How can an antibody grip a surface where greasy, aromatic side chains sit among amides, charges and exposed backbone? It has to cover the oily parts without leaving buried polar groups short of partners. Here that surface belongs to a bacterial DUF2493 domain-containing protein, and the binder is an antibody Fv. Every structure below is a model, and every gain, loss or tie is a computed estimate rather than a measurement.

Target: MKVIIAGSRTIADYNIVKNAIKQSGWLDEITIIVSGGARGVDQLALKFAEDYNITTTVFHPDWKKYRKGAGYKRNVEMANYGDRLIAIQRNFSKGTDHMIETMLKMNKKVFLNQFVWF

Starting Fv: VH: QVQLVQSGAEVKKPGASVKVSCKASGYTFTDSPINWVRQATGQGLEWMGGMYIDDGITGYAQKFQGRVTMTTNTAISTAYMELSSLRSEDTAVYYCVREDLLIVYYKNYYRLDPWGQGTLVTVSS VL: QSVLTQPPSASGTPGQRVTISCSGSSSISDKVGVSWYQQLPGTAPKLLIYSNNNRPSGVPDRFSGSKSGTSASLAIGGLQSEDEADYYCAALDMSGKPRRVFGGGTRLTVL

Predicted complex (target, then binder):
């Protein structure tokens, strides 16, 4: 099962990402972790894959071709490739909203941990 | 039958600390944050702080920063609020409440439900 | 200084319709909107309305909510003596770090 792990660039705590993967109940079914390569959740997902010896596929935005919309185009490419999404969102981050919306429009399962910090 | 049940009333002297418990049942305790809200006699509701339980992320209102500590024991589905250096103006009913907050493109809400029954803390003179 | 402003009191007679206002600033989140809580004397608050106008199961349909701009309103139709309570609005203030805020409360008297 190819699982996209995406979320806010402002999340730096590895335990938040580890907890979300465990809480999804999908850990034993993951064969590939799919990441957008950005800082925050995306990089922590790659660290998790390294620590757990899981194959990764990374989708970088094509800034040369798409400029401002490259992040959203990358999210669509990931959604086409991956089977499910684990999303970890802080304070309504728009990139995470787009990733979630894209997966749900394709009828693909999403597990969401959301934080509106105090 | 989602329920929050709080510990009993307390009488304290100025300068003491109080620790109020809040036991959850009827839902998965770690799935939702717990907030603490107090109400002095004849006054309005005052938000004190909250905690994302599974991650241990806390936040406190500025007024209580340095005096309040929020903790949990997940094995018994119980949240705690401890307030130190008590003063007479801390005399109030203290409520725990489950926060249910979601903001995604297709579903948005913020609601506090259920509330505990409240715990009266009296700081004696 | 409350971010959400409510009138301190309201009154009506049985069978009438009463409204309670809750005025906020532009920093109040429009996405989640306003929630309303009823507090009967000597009891904990109870959720009445969330997301401006949604009624949870078990709340009578004579309770309704609305929002226009930065002002929200709770309406109670067919007023009954058991509606005598304090009413609070609540919201998220997004002017910096998200803050959970309550209005000052409105004491409703049924005459």
């Amino acid at each position: 099962m190819k699982v996209i792990i995406a979320g806010s660039r402002t999340i730096a705590d590895y335990n938040i990402v580890k907890n979300a993967i465990k809480q999804s109940g999908w850990l034993d079914e993951i064969t590939i972790i799919v990441s957008g390569g950005a800082r925050g959740v995306d990089q922590l997902a790659l660290k998790f894959a390294e620590d757990y010896n899981i194959t990764t596929t990374v989708f970088h935005p094509d800034w040369k071709k798409y400029r401002k919309g490259a992040g959203y185009k990358r999210n669509v490419e990931m959604a086409n490739y991956g089977d499910r999404l684990i999303a970890i969102q802080r304070n309504f981050s728009k990139g995470t909203d787009h990733m979630i919306e894209t997966m749900l429009k394709m009828n693909k399962k999403v597990f969401l941990n959301q934080f509106v910090w105090f | 039958q989602v329920q929050l049940v709080q510990s009993g009333a307390e009488v304290k002297k100025p300068g003491a600390s109080v620790k109020v418990s809040c036991k959850a049942s009827g839902y998965t305790f770690t799935d939702s944050p717990i907030n603490w809200v107090r109400q002095a006699t004849g006054q309005g509701l005052e938000w004190m702080g909250g905690m994302y339980i599974d991650d241990g992320i806390t936040g406190y209102a500025q007024k209580f920063q340095g005096r309040v500590t929020m903790t949990t024991n997940t094995a018994i589905s119980t949240a705690y609020m401890e307030l130190s250096s008590l003063r007479s103006e801390d005399t109030a009913v203290y409520y725990c409440v489950r926060e249910d907050l979601l903001i995604v493109y297709y579903k948005n809400y913020y609601r506090l439900d259920p509330w505990g029954q409240g715990t009266l803390v009296t700081v004696s003179s | 200084q409350s971010v959400l402003t409510q009138p301190p009191s309201a009154s009506g007679t049985p069978g009438q319709r009463v409204t309670i206002s809750c005025s906020g600033s532009s920093s109040i989140s429009d996405k989640v909107g306003v929630s309303w809580y009823q507090q009967l004397p000597g009891t904990a608050p109870k959720l009445l309305i969330y997301s401006n106008n949604n009624r949870p199961s078990g709340v009578p349909d004579r309770f309704s909510g609305s929002k226009s701009g930065t002002s929200a309103s709770l309406a109670i139709g067919g007023l009954q003596s058991e509606d005598e309570a304090d009413y609070y609005c609540a919201a998220l203030d997004m002017s910096g770090k998200p803050r959970r805020v309550f209005g000052g409360g409105t004491r409703l008297t049924v005459l």

Residues are numbered sequentially along each chain, not by an antibody scheme. Binder residues carry VH or VL; the rest are the target's. Each design is built on and compared with the best so far, called the reference.

The first design combines VH D31N, VH N108L and VL R100F. Neither VH residue has a steady target contact, while VL R100, in CDR-L3, hydrogen-bonds to the V116 backbone and lies against V116 and F118. Is this variant a poorer binder than the starting Fv? No, it is predicted to bind far better, and becomes the reference. VH L108 meets L112, VL F100 rests on W117, and VH N31 stays unengaged. The pose shifts: VH W47 trades F118 for W117, VH N35 hydrogen-bonds to W117, and VH Y52 to its backbone. Enclosing that tryptophan plausibly helps, but no single mutation can take the credit.

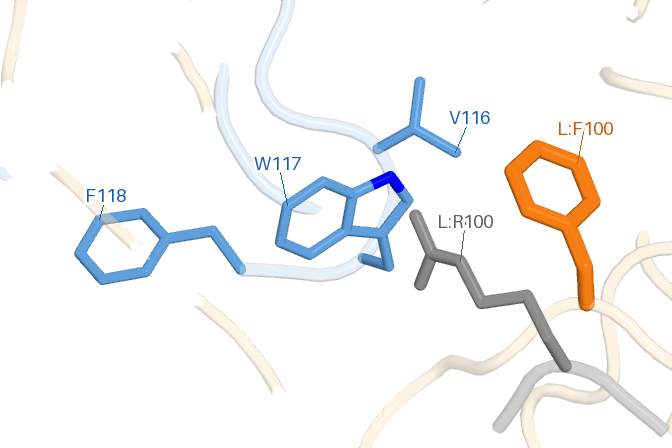
VL R100F with target V116, W117 and F118, the old side chain in gray, the new in orange and target residues in blue. Dashes in these pictures mark polar contacts in a single prediction; the description keeps to bonds found in a majority of the models.

VH Y52, in CDR-H2, contacts F115, W117 and F118 and hydrogen-bonds to the backbone of V116 and W117. Would someone ordering VH Y52F get a better or worse binder? Far worse, by prediction. No reliable pose emerges. Only the hydroxyl is removed, so its backbone bonds probably anchor the target's tail.

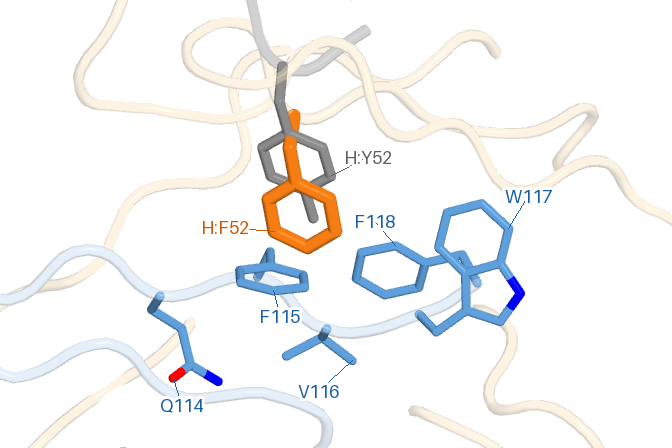
VH Y52F with target residues Q114 to F118.

VL K31, in CDR-L1, leans on F92 and forms a salt bridge with D97. What does VL K31R do to affinity? It leaves predicted affinity about the same, and lysine stays. Arginine keeps both contacts, although VH D55 loses a hydrogen bond to N19. Either positive side chain seems to serve.

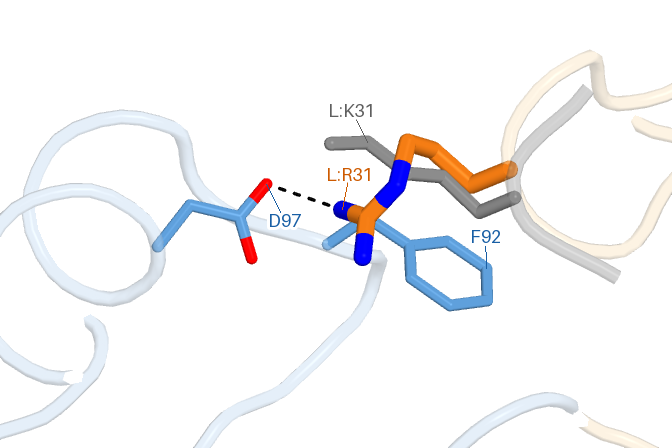
VL K31R with target F92 and D97.

VH G50, in CDR-H2, only grazes W117. What's the verdict on VH G50L? Unfavourable, with much weaker predicted binding. Leucine does reach W117, but VH N35 loses its bond to that residue and VH Y52 loses F118. The added bulk probably crowds the tryptophan's pocket.

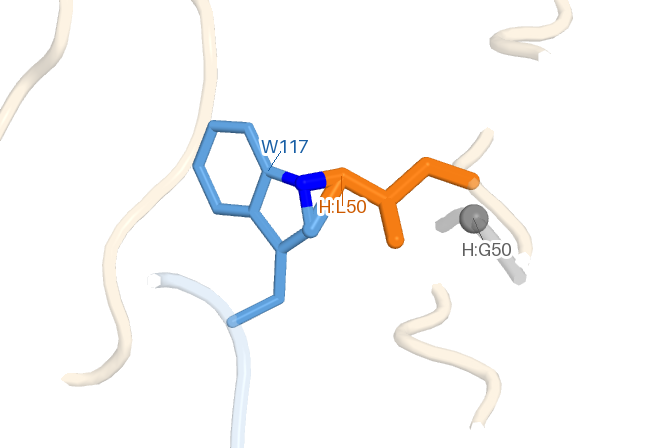
VH G50L with target W117.

VH E99, in CDR-H3, hydrogen-bonds to W117. How does VH E99R compare with the reference? It is expected to underperform by a wide margin. Arginine lies against W117 and F118, the pose shifts, and VH N35 and VH W47 lose their hold on W117. Glutamate can accept a hydrogen bond from the indole NH, whereas arginine cannot, which may explain the disruption.

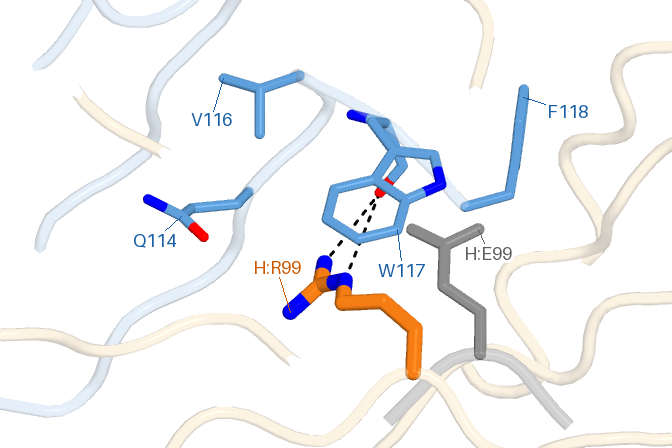
VH E99R with target Q114, V116, W117 and F118.

VL P98, in CDR-L3, also rests against W117. Does VL P98L undermine what the reference does well? Yes, modelled binding weakens. Leucine finds no steady contact, and the hydrogen bonds to W117 from VH N35, VH Y52 and VH E99 disappear. Proline's rigid ring likely shapes the loop that holds the tryptophan in place.

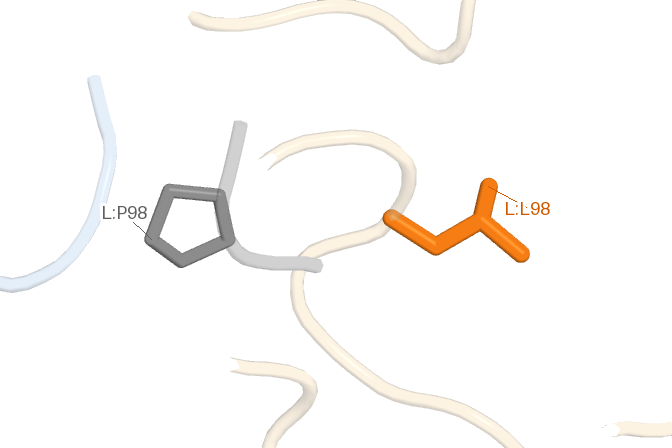
VL P98L, with the old binder laid onto the new pose and no target residue near enough to draw.

VH D54, in CDR-H2, touches and hydrogen-bonds to Q23 on a target helix. Is the VH D54N variant a poorer binder? No, it is computed to be far better, and becomes the reference. Asparagine keeps the same contacts, while VH N31 gains a bond to Q23, VH I103 reaches L104 and VH Y106 reaches E101. A neutral side chain may be easier to bury here than a carboxylate, especially beside the acidic VH D55.

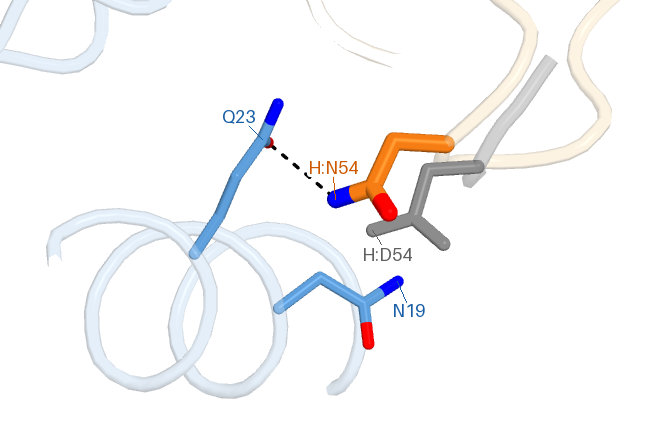
VH D54N with target N19 and Q23.

VH I57, further along that loop, packs against I16 and F118. Would the VH I57V variant bind better or worse? Worse; predicted binding drops. Valine touches F115 and F118 but misses I16, and VH Y52 loses F118. One carbon shorter, it apparently fills this oily patch less well.

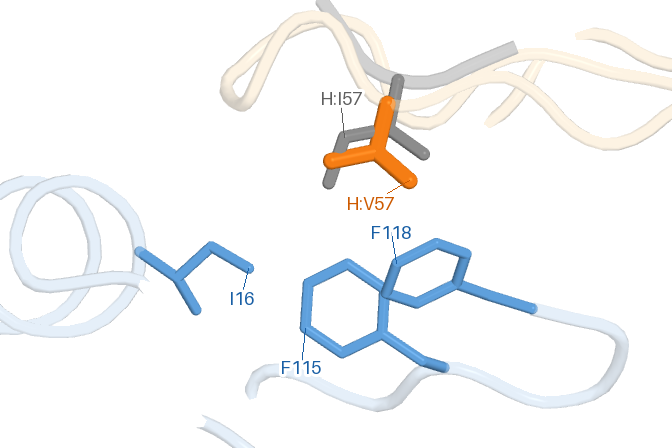
VH I57V with target I16, F115 and F118.

The next design combines VH Y52L, VH I57M and VH L101F. The tyrosine binds the tail's backbone and aromatic rings, the isoleucine covers I16 and F118, and the CDR-H3 leucine touches L112. What does this set do to affinity? It sharply reduces it in the model. VH L52 keeps the aromatic contacts without the hydrogen bonds, VH M57 covers I16, F115 and F118, and VH F101 has no steady partner. VH L108 also loses L112. The missing hydroxyl fits the VH Y52F result, though blame cannot be apportioned.

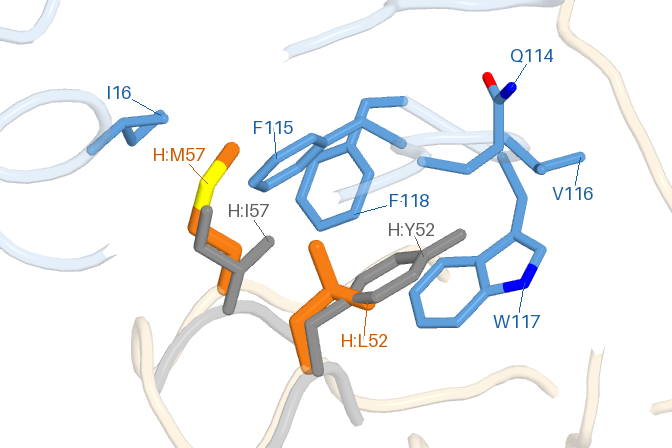
VH Y52L and VH I57M with target I16 and Q114 to F118.

VH G59, in CDR-H2, just brushes W117. What's the verdict on VH G59S? Unfavourable: predicted binding is weaker. Serine now packs against W117 and nothing else visibly changes, so the contacts do not explain the loss. Space may be tight, or the backbone may prefer glycine.

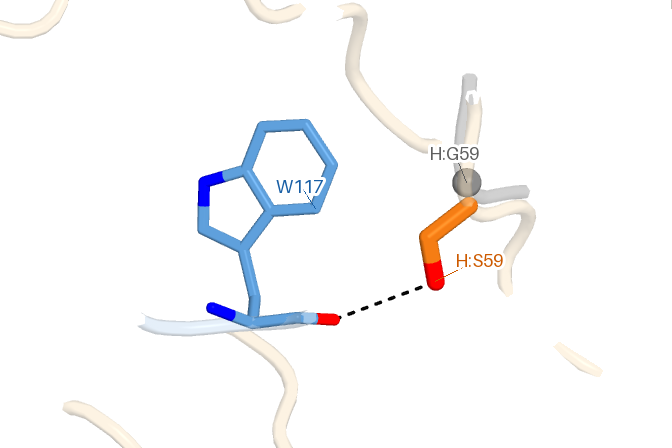
VH G59S with target W117.

Now take VH Y52S, VH L108I and VH Y110W together. VH Y52 holds the tail, VH L108 touches L112, and VH Y110, in CDR-H3, contacts F92, Q114 and V116 and hydrogen-bonds to Q114. How does this design measure up? It is predicted to fall far short of the reference. It yields no dependable pose to inspect. Losing VH Y52 could be enough, so little can be concluded about the other two mutations.

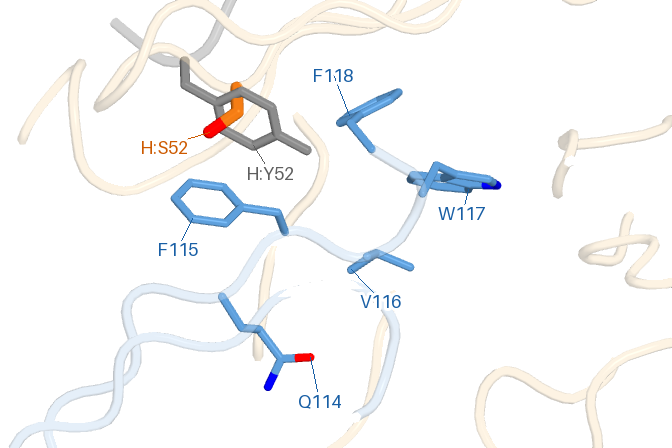
VH Y52S with target residues Q114 to F118.

VL F100 lies against W117. Does VL F100M undermine the reference's grip? Yes, binding is expected to weaken. Methionine makes no steady contact, VH Y110 lets go of Q114, and VL L92 leaves F92. A flat, rigid ring seems to support the tryptophan better than a flexible chain does.

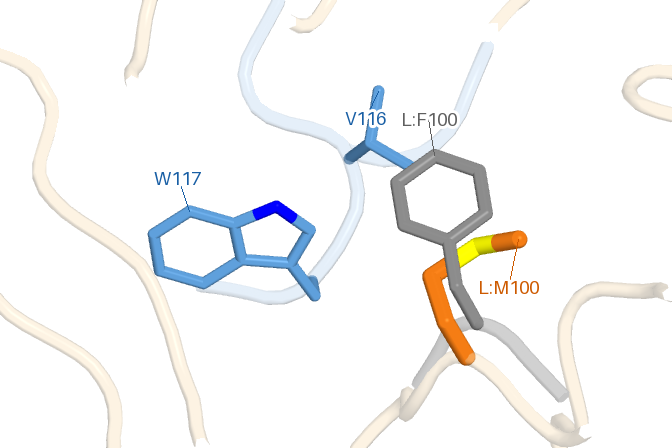
VL F100M with target V116 and W117.

VL S29, in CDR-L1, makes only glancing contact with F92. Is the VL S29Q variant a poorer binder? No, it is predicted to be roughly equivalent, and serine stays. Glutamine settles against F92 while VL M94 loses it, so one contact may simply replace another.

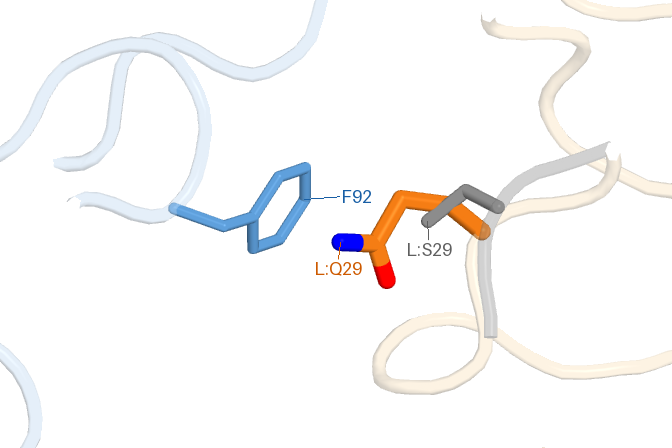
VL S29Q with target F92.

VH N54 touches Q23 and hydrogen-bonds to it. Would VH N54H bind better or worse? Neither; modelled binding is about the same, and asparagine is kept. Histidine retains the packing without the hydrogen bond. Since aspartate makes that bond yet fares much worse, avoiding negative charge probably matters more than the bond itself.

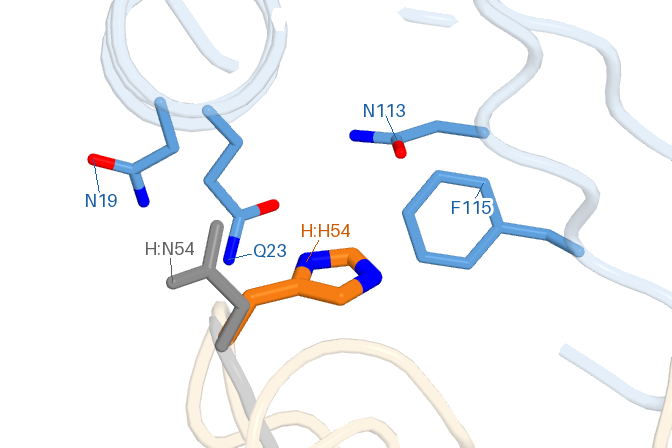
VH N54H with target N19, Q23, N113 and F115.

VH N31, in CDR-H1, hydrogen-bonds to Q23. What does VH N31R do to affinity? It raises predicted affinity, and the mutation is kept. Arginine packs against Q23 and F111 and hydrogen-bonds to N113 and the L112 backbone. Its length and multiple donors likely let it span the helix and the neighbouring strand.

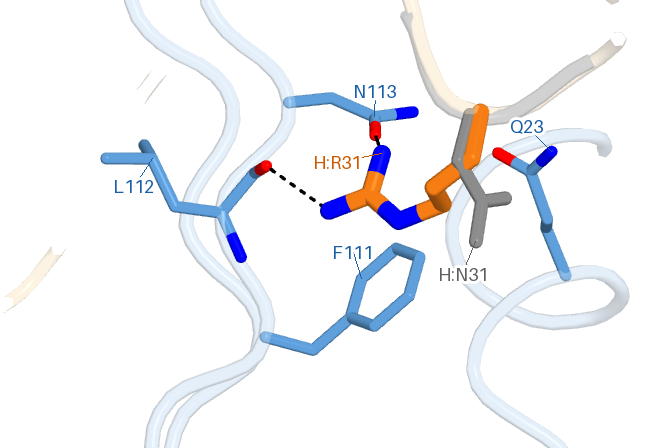
VH N31R with target Q23, F111, L112 and N113.

That design is the best overall. Relative to the start it carries VH D31R, VH D54N, VH N108L and VL R100F, and it is predicted to bind far better, with a confidently modelled interface.

Final Fv: VH: QVQLVQSGAEVKKPGASVKVSCKASGYTFTRSPINWVRQATGQGLEWMGGMYINDGITGYAQKFQGRVTMTTNTAISTAYMELSSLRSEDTAVYYCVREDLLIVYYKLYYRLDPWGQGTLVTVSS VL: QSVLTQPPSASGTPGQRVTISCSGSSSISDKVGVSWYQQLPGTAPKLLIYSNNNRPSGVPDRFSGSKSGTSASLAIGGLQSEDEADYYCAALDMSGKPRFVFGGGTRLTVL

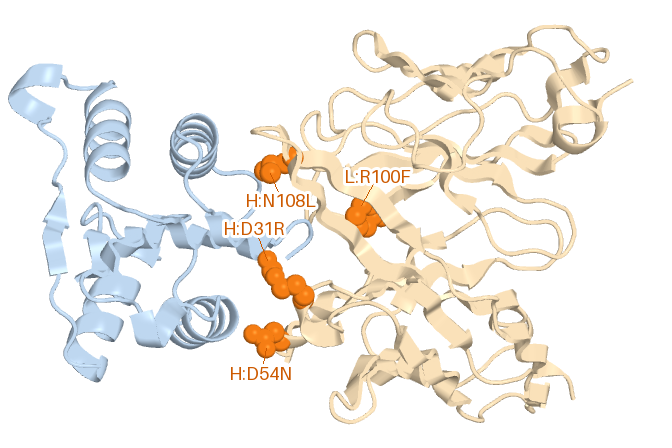
The whole final complex, target in pale blue and binder in pale orange, with side chains that differ from the start as orange spheres.

What, then, does this target want? The predictions favor a snug pocket for W117, walled by VH W47, VL P98 and an aromatic VL F100, with hydrogen bonds from VH N35 and VH E99 and glycines left at VH 50 and 59. They favor tyrosine at VH 52 for the tail's backbone, and isoleucine over valine at VH 57 for I16 and F118.

Around Q23, the models prefer asparagine or histidine at VH 54 and a long arginine at VH 31. Either lysine or arginine at VL 31 pairs with D97. VH L101 and VH L108 cover L112, and VH Y110 spans F92, Q114 and V116, although none was tested alone. The predictions argue against aspartate at VH 54, arginine at VH 99, removing the VH Y52 hydroxyl, and crowding W117 for the sake of an extra contact.